Side-chain preferences of an antibody Fv modelled against a winged helix-turn-helix protein

The target is a winged helix-turn-helix DNA-binding protein from Halobacteria, or a domain of one: MRRSGSWQSVWDDRILEWIRENDGHGTPKKLKDSGLIRVSRAHISRRCQKLAENGLLKPVGNGAYIITEEGKAYLDEEYDAERKVYIEESTGSGENHATESTNNA

The starting binder is an antibody Fv with heavy (HC) and light (LC) chains: VH: QVQLVQSGAEVKKPGASVKVSCKGSGYTFTESIIHWVRQAPGQRLEWIGEIAASDDEAYYNQKFKGRVTLTVDISASTAYMELSSLRSEDTAVYYCARLEVDDDGNTWLGVWGQGTLVTVSS VL: DVVMTQSPLSLPVTPGEPASISCRSSQSLLQGGAYSYFNWYLQKPGQSPQLLIYGISNRASGVPDRFSGSGSGTDFTLKISRVEAEDVGVYYCMQNSPSLGTFGQGTKVEIK

Backbone model:
């Protein structure tokens, strides 16, 4: 299960997924025009801003965002968006994990 | 024409609550983010909070912690601001405004309601 | 919290002369190479606030070209090249981040 933050909304995963699927970048206009995220462009823009504030997107100018390594890890169930730490379940208990833990920033 | 029309003036006693309405027209209300701003007599504009109509997600100025509640009624195309435990310093004109955005990511409050005077007096 | 500080707070002007209003933020408002949350509003006497300038320097629809905005980092300026009688009112800068909106104190522009 993805470990979402209390600050997230239902649209955030769809925004992150769309951006990852579109070469890692996007804008609120492109997200709205996709027809897949059915809220206003202003609402999408606010969600992108909130995702960037919490490190899952990075603003790169002219209203554009890129997905961060943390954003990708969140989608892949490897990052806890509430606690803002990578998930090292097993190993450390990290049972059957790779030989070393990494902090993927 | 995009418009925000607010409820009429209110006179309240200290300790009471007030609920100000803000009806949107000329656009799809569920797509809006509505901000609330107040202005006490002779004072600056003061941001209260914002609410996204599509999922009721709200953010509040910490100054009002626990006293303000923002809600929406999608079927009525109306946003509400409720302020509880009123004090004399809550006497102000309360405005609603709609957040707007352009293609470059700029955001601003582009459409404003006419304001609602709330007077808190004994 | 981001504090917005305007100067001057009162600005008496003679029609036809220039006016300049400063706004300073307690933190840089730069986001991804832009100032997407920084705006100027005008509240004419007895009216609701209205947007004047967005994104530092973009005039809202219907705003005359005698109004211009500039700035960077923490320092922003609104200029009126030649003040007209209809320009009286209170001017506010605002930052409007998704976490918190804050207004400056306002600058009251009036004819002296």
């Amino acid at each position: 299960m993805r470990r979402s933050g209390s600050w997230q909304s239902v649209w955030d995963d769809r925004i992150l997924e769309w951006i990852r699927e579109n070469d890692g970048h996007g804008t609120p206009k492109k997200l709205k025009d996709s027809g897949l995220i059915r809220v206003s462009r202003a609402h999408i823009s606010r969600r992108c801003q909130k995702l960037a504030e919490n490190g899952l997107l990075k603003p790169v100018g002219n209203g554009a965002y890129i997905i961060t390594e943390e954003g990708k890890a969140y989608l892949d169930e490897e990052y806890d968006a509430e606690r803002k730490v990578y998930i090292e379940e097993s190993t450390g208990s990290g049972e059957n994990h790779a030989t070393e833990s990494t902090n993927n920033a | 024409q995009v418009q925000l029309v607010q409820s009429g003036a209110e006179v309240k006693k200290p300790g009471a609550s007030v609920k100000v309405s803000c009806k949107g027209s000329g656009y799809t209300f569920t797509e809006s983010i509505i901000h609330w701003v107040r202005q006490a007599p002779g004072q600056r504009l003061e941001w209260i909070g914002e609410i996204a109509a599509s999922d009721d997600e709200a953010y509040y100025n910490q100054k009002f912690k626990g006293r303000v509640t923002l809600t929406v009624d999608i079927s009525a195309s109306t946003a509400y601001m409720e302020l509880s435990s009123l004090r004399s310093e809550d006497t102000a004109v309360y405005y609603c405004a709609r957040l707007e955005v352009d293609d470059d990511g700029n955001t601003w409050l582009g459409v404003w309601g006419q304001g609602t005077l709330v007077t808190v007096s004994s | 919290d981001v504090v917005m500080t305007q100067s001057p707070l009162s600005l008496p002007v003679t029609p036809g002369e220039p006016a300049s209003i400063s706004c300073r933020s307690s933190q840089s408002l730069l986001q991804g190479g832009a100032y997407s949350y920084f705006n100027w509003y005008l509240q004419k006497p007895g009216q609701s606030p209205q947007l004047l300038i967005y994104g530092i320097s973009n005039r809202a629809s219907g705003v005359p070209d005698r109004f211009s905005g500039s700035g960077s980092g923490t320092d922003f300026t609104l200029k009126i090249s030649r003040v007209e009688a209809e320009d009286v009112g209170v001017y506010y800068c605002m930052q409007n981040s998704p976490s918190l909106g804050t207004f400056g104190q306002g600058t009251k522009v009036e004819i002296k």

The site centres on the target helix running from R41 to E53, which presents the basic residues R41, R46, R47 and K50 alongside A42, H43 and Q49. Around it lie S9, W11, V39, S40 and the strand and loop from P59 to G63. At the start, HC D103, HC E50 and HC E57 form salt bridges with R41, R46 and R47, respectively, while LC CDR3 lies along the later part of the helix.

Binder residues always carry HC or LC, and all others belong to the target. Numbering is sequential along each chain and follows no antibody scheme. All structures and binding outcomes here are computed predictions, and none comes from an experiment.

1. HC D104->N leaves predicted affinity essentially unchanged from the starting design, which remains the running best. The aspartate, in CDR3, makes a backbone-to-backbone hydrogen bond with G63, whereas the asparagine only grazes N62 and G63. A hydrogen bond appears between HC D55 and H43 and may offset the loss.

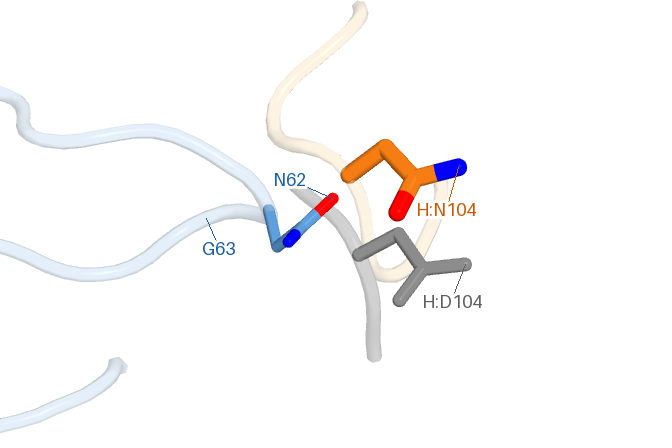
HC D104->N is shown with the old side chain in gray, the new one in orange and target residues N62 and G63 in blue. Each close-up shows one of several predicted models, with close polar atoms joined by dashes; the text counts only contacts that most of the models share.

2. LC P98->Y scores far below the running best. The proline, in CDR3, rests against R46 and Q49 on the helix. With tyrosine the binder cannot be placed reliably, so its contacts are unknown, although a large ring may simply not fit where the compact proline sits.

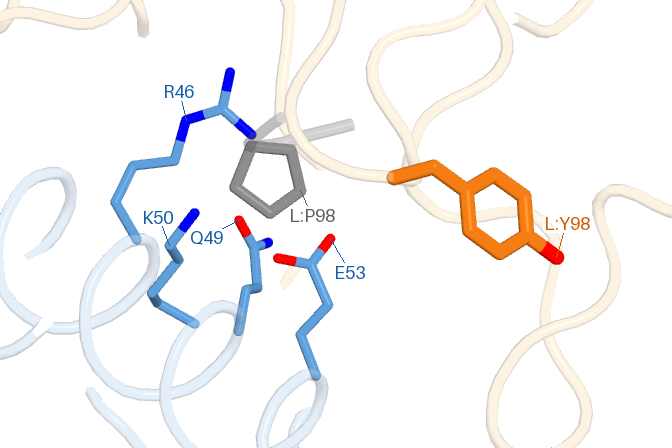
LC P98->Y is laid onto the earlier design's pose, beside R46, Q49, K50 and E53.

3. With HC A52->K, predicted affinity falls. The lysine keeps the packing of this CDR2 position against H43 but brings a positive charge close to R47, and repulsion is the likely cost. Some contacts form elsewhere, while the backbone hydrogen bonds from HC V101 to R41 and from LC G32 to G61 disappear.

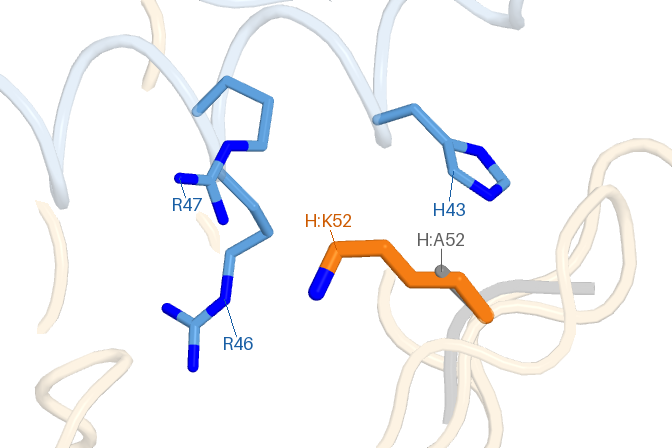
HC A52->K is shown with target residues H43, R46 and R47.

4. The predicted effect of HC E31->D is neutral, and the edit is not retained. The shorter acid in CDR1 keeps its packing and backbone hydrogen bond with S40 but gives up the salt bridge to K32. HC V101 also loses its bond to R41. Neither lost interaction seems to contribute much.

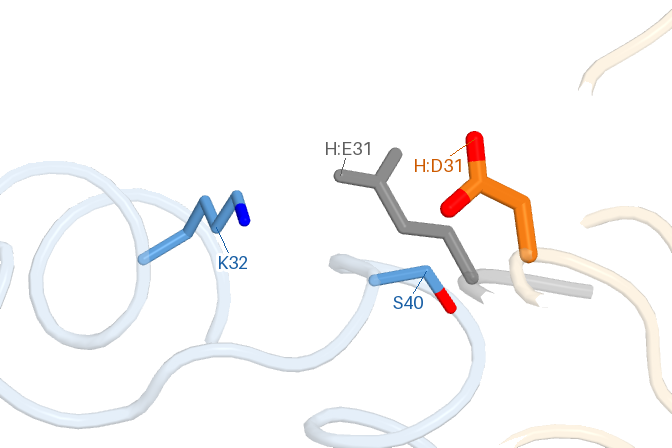
HC E31->D appears beside K32 and S40 of the target.

5. LC P98->G comes out far behind in the prediction. Glycine only brushes R46 and E53, where proline packs against R46 and Q49, and the backbone bond between LC G32 and G61 is lost. Since both a larger and a smaller residue fare badly, the shape and rigidity of proline probably matter.

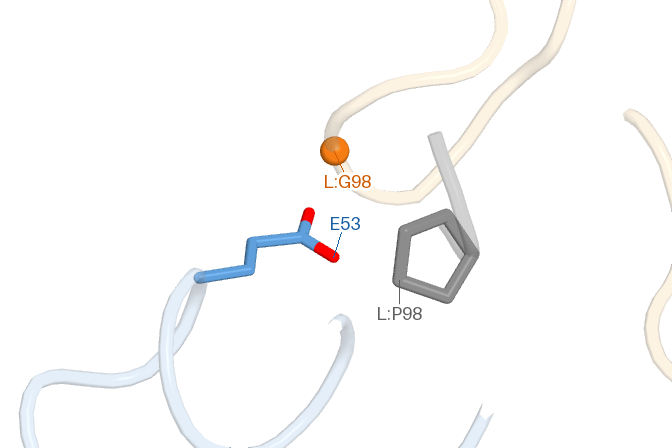
LC P98->G is shown near E53, with the old binder laid onto the new pose.

6. HC S54->Q scores about level with the running best, so serine stays. The glutamine preserves hydrogen bonding from CDR2 to H43, packs against V39 and H43, and reaches the backbone of S40. Meanwhile the salt bridge from HC E57 to R47 breaks. A richer set of local contacts need not improve the prediction as a whole.

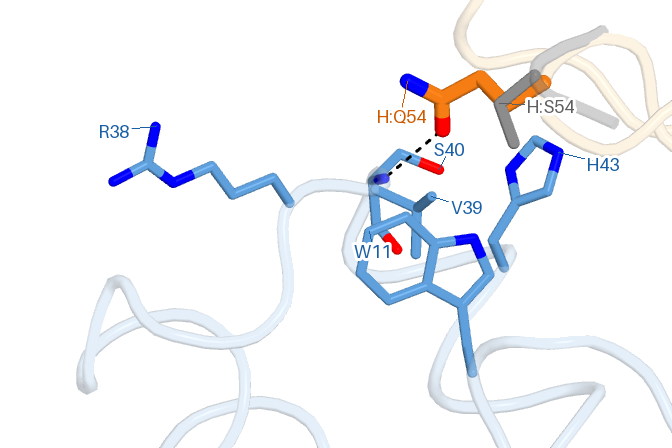
HC S54->Q is drawn among W11, R38, V39, S40 and H43.

7. For HC T107->Q, the predicted effect is negative. Threonine at this CDR3 position lies at the edge of contact with S45, R46 and Q49, while glutamine hydrogen-bonds to S45 and R46. However, HC I33 no longer packs against R46, nor HC Y59 against K50, which suggests that the longer side chain gains its bonds by disturbing the surrounding fit.

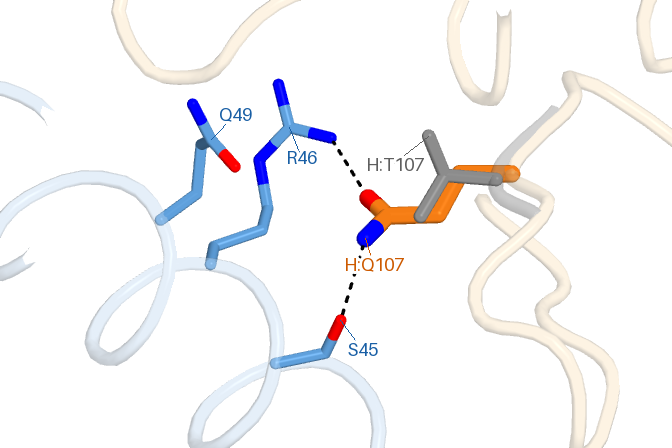
HC T107->Q is shown with S45, R46 and Q49.

8. HC V101->F scores below the running best. Both residues pack from CDR3 against R41 and A42, but phenylalanine lacks the backbone hydrogen bond to R41. That bond also vanishes without penalty in step 4, so a likelier cause is the bulk of the ring, which comes with lost packing of HC E31 on S40 and HC Y59 on K50.

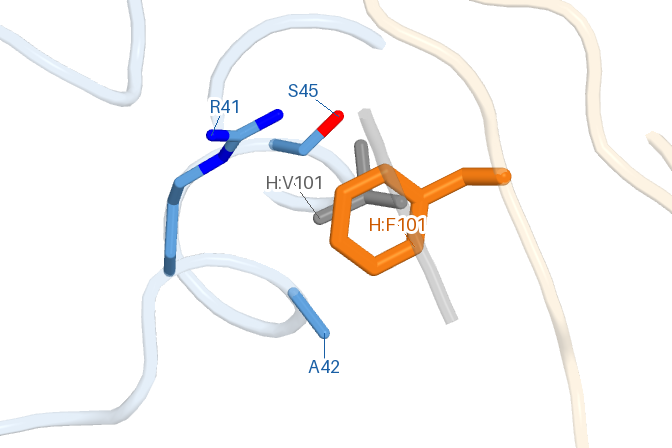
HC V101->F appears alongside R41, A42 and S45.

9. With HC E57->L, predicted affinity rises, and this variant becomes the running best. The CDR2 position trades its salt bridge with R47 for packing against S9. Nearby, HC D55 gains hydrogen bonds to S9 and H43, and the backbone of HC G105 bonds to Q49. Salt bridges carry a desolvation cost, and a nonpolar residue may seat this loop better even on a basic surface.

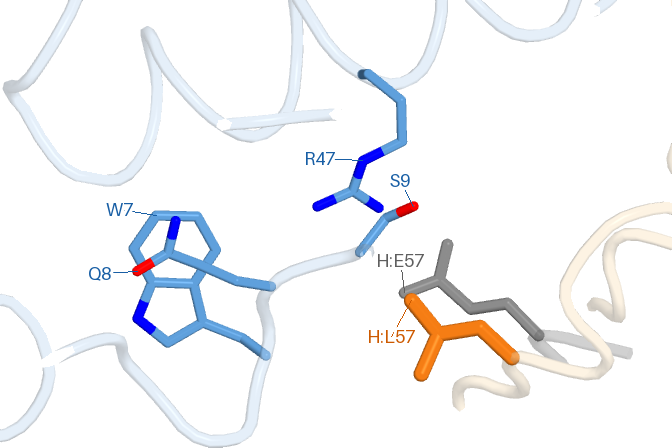
HC E57->L is drawn with W7, Q8, S9 and R47.

10. HC D55->N has a strongly negative predicted effect. In the running best, this CDR2 aspartate hydrogen-bonds to S9 and H43, but the asparagine variant yields no dependable arrangement of the complex. The two side chains are nearly the same size, which points tentatively to a need for the charge or the acceptor oxygens of the carboxylate.

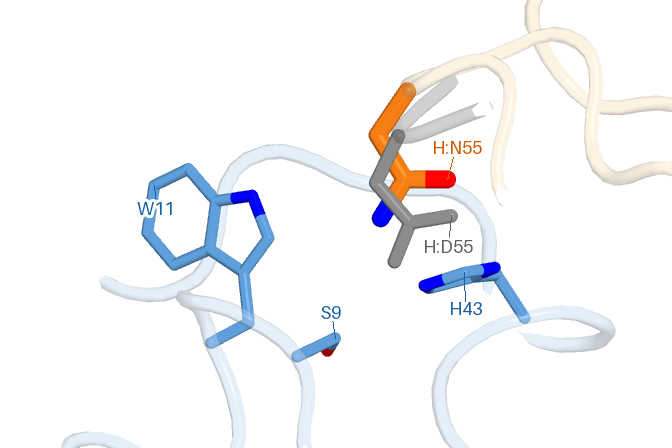
HC D55->N is shown beside S9, W11 and H43.

11. HC Y59->I comes out ahead in the prediction and is carried forward with HC L57. The CDR2 tyrosine packs against W7 and K50 and hydrogen-bonds to R47 and the W7 backbone, whereas isoleucine scarcely reaches R47. The benefit may be indirect: HC I33 now packs against A42, and HC D55 against V39 and H43, although its bond to S9 is lost. Removing the ring plausibly lets the loops settle against the start of the helix.

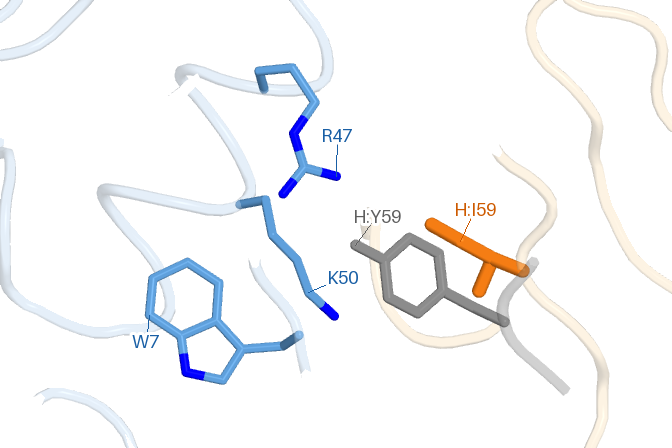
HC Y59->I appears with target residues W7, R47 and K50.

12. Predicted affinity falls with HC I33->N. The CDR1 isoleucine covers A42, H43 and R46, while asparagine makes only glancing contact with these and S40. HC L57 also loses its packing against S9 and R47, and HC E31 against S40. A polar amide appears to be a poor substitute for a closely fitted aliphatic surface.

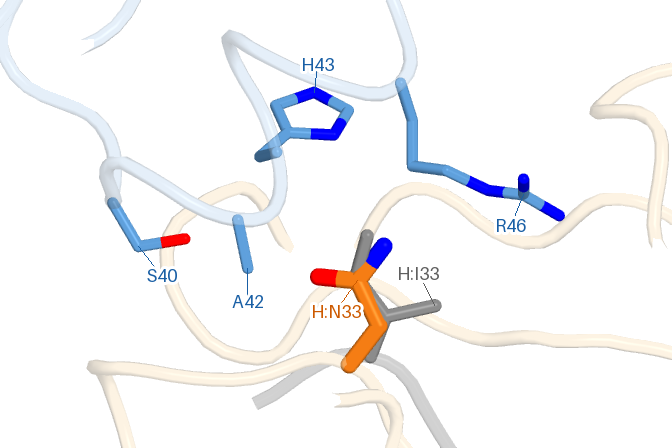
HC I33->N is drawn among S40, A42, H43 and R46.

13. HC D55->Y scores far below the running best. By this step the aspartate packs against V39 and H43 and hydrogen-bonds to H43. The modelled placement of the tyrosine variant is too uncertain to interpret, but the outcome agrees with step 10 in suggesting that the position needs a small acid.

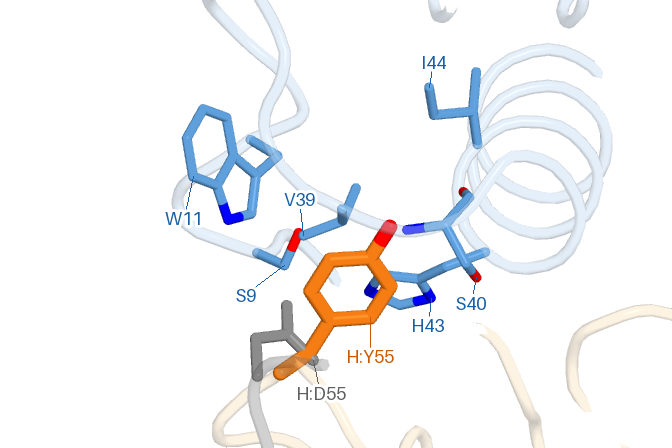
HC D55->Y is laid onto the earlier design's pose, with S9, W11, V39, S40, H43 and I44.

14. After HC D103->W, predicted affinity falls steeply. Tryptophan packs against K29 and R41 but cannot replace the salt bridge from this CDR3 aspartate to R41. Elsewhere, LC N96 gains a hydrogen bond to R46 and LC S99 loses one to K50. Among these basic side chains, complementary charge seems to be worth more than aromatic surface.

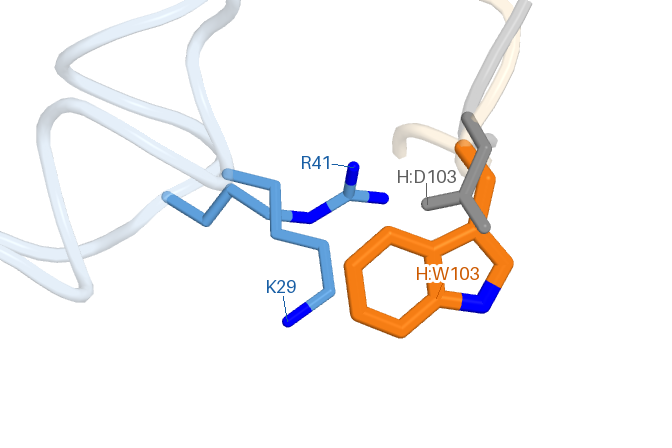
HC D103->W is shown next to K29 and R41.

15. The predicted effect of LC P98->D is large and negative. Proline now lies against R46, Q49, K50 and E53, whereas aspartate retains only slight contact with E53, itself an acid. HC I33 and HC D55 lose packing as well. Repulsion may contribute, but the loss of the fitted proline ring better accounts for tyrosine, glycine and aspartate together.

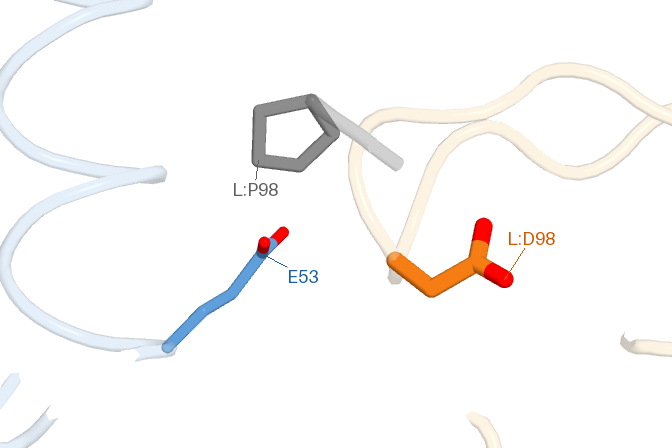
LC P98->D appears near E53, with the old binder superimposed on the new pose.

16. HC I33->W comes out far behind in the prediction. The indole packs against H43, R46 and R47 but gives up A42. In CDR2, HC S54 and HC D55 lose their packing on V39, and HC S54 takes over the hydrogen bond to H43 from HC D55. Taken with step 12, this suggests a space suited to a medium-sized nonpolar residue.

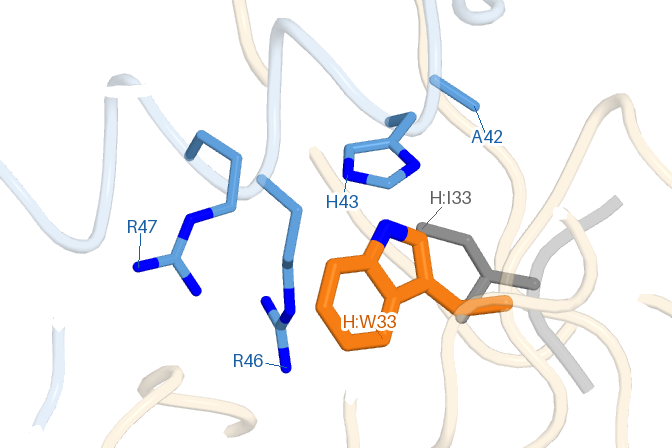
HC I33->W is drawn with A42, H43, R46 and R47.

17. HC D102->L makes no appreciable difference to predicted affinity, and the running best stands. The aspartate hydrogen-bonds to R41 through its backbone, and leucine has no persistent contact with the target. Small gains at HC S54, HC V101 and HC D104 may compensate. Unlike its CDR3 neighbour HC D103, this acid appears dispensable.

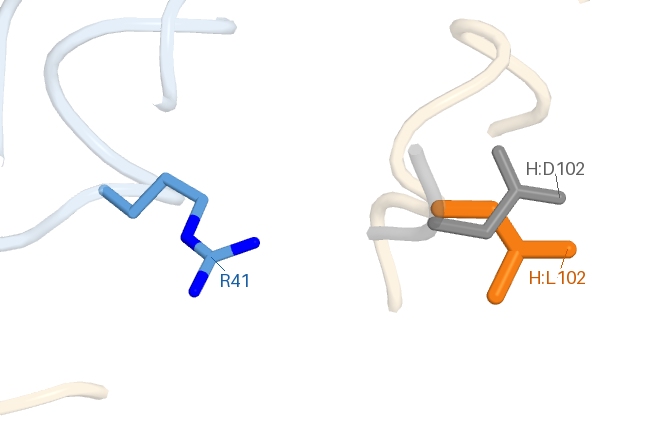
HC D102->L is shown with target residue R41.

18. HC L99->F scores above the running best and is kept. Leucine at the base of CDR3 hardly meets R46, whereas phenylalanine packs against both A42 and R46, and LC N96 gains a hydrogen bond to R46. Aromatic rings pair well with arginine, and this closer fit apparently outweighs the loss of HC E31 packing on S40 and of the LC S99 bonds to K50 and E53.

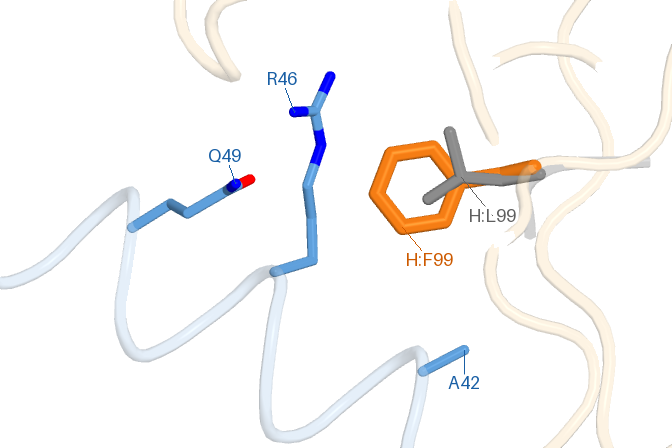
HC L99->F appears beside A42, R46 and Q49.

The best design overall carries HC E57->L/Y59->I/L99->F. It comes out far ahead of the start in the prediction, and its interface is modelled with confidence.

Its sequence is: VH: QVQLVQSGAEVKKPGASVKVSCKGSGYTFTESIIHWVRQAPGQRLEWIGEIAASDDLAIYNQKFKGRVTLTVDISASTAYMELSSLRSEDTAVYYCARFEVDDDGNTWLGVWGQGTLVTVSS VL: DVVMTQSPLSLPVTPGEPASISCRSSQSLLQGGAYSYFNWYLQKPGQSPQLLIYGISNRASGVPDRFSGSGSGTDFTLKISRVEAEDVGVYYCMQNSPSLGTFGQGTKVEIK

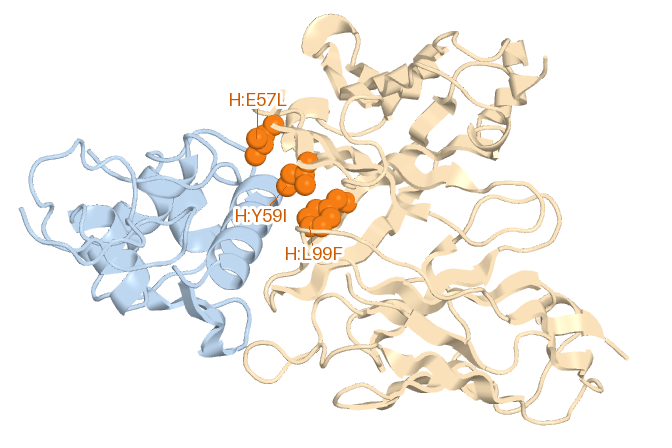
The whole final complex is shown with the target in pale blue, the binder in pale orange and the side chains that differ from the start as orange spheres.

Taken together, the predictions favor a binder that fits closely around A42, H43 and R46. A medium-sized aliphatic residue at HC 33, an aromatic ring at HC 99 and proline at LC 98 supply the packing around R46. HC E50 and LC N96 add a salt bridge and hydrogen bonds to that arginine, although neither is varied here.

Acidic side chains are favored at particular positions, namely HC 55 against H43 and HC 103 against R41. Elsewhere the basic surface does not demand them, since HC 102 and HC 104 each tolerate a neutral replacement and HC 57 does better as leucine. Isoleucine is likewise preferred to tyrosine at HC 59, despite making less direct contact.

The predictions disfavor a positive charge at HC 52 near R47, added bulk at HC 33, HC 101 or HC 107, a small polar residue at HC 33, and every tested replacement of HC D55, HC D103 or LC P98. Extra hydrogen bonds alone do not reliably raise predicted affinity, and the favored designs are those that preserve the key acids while packing closely against the helix.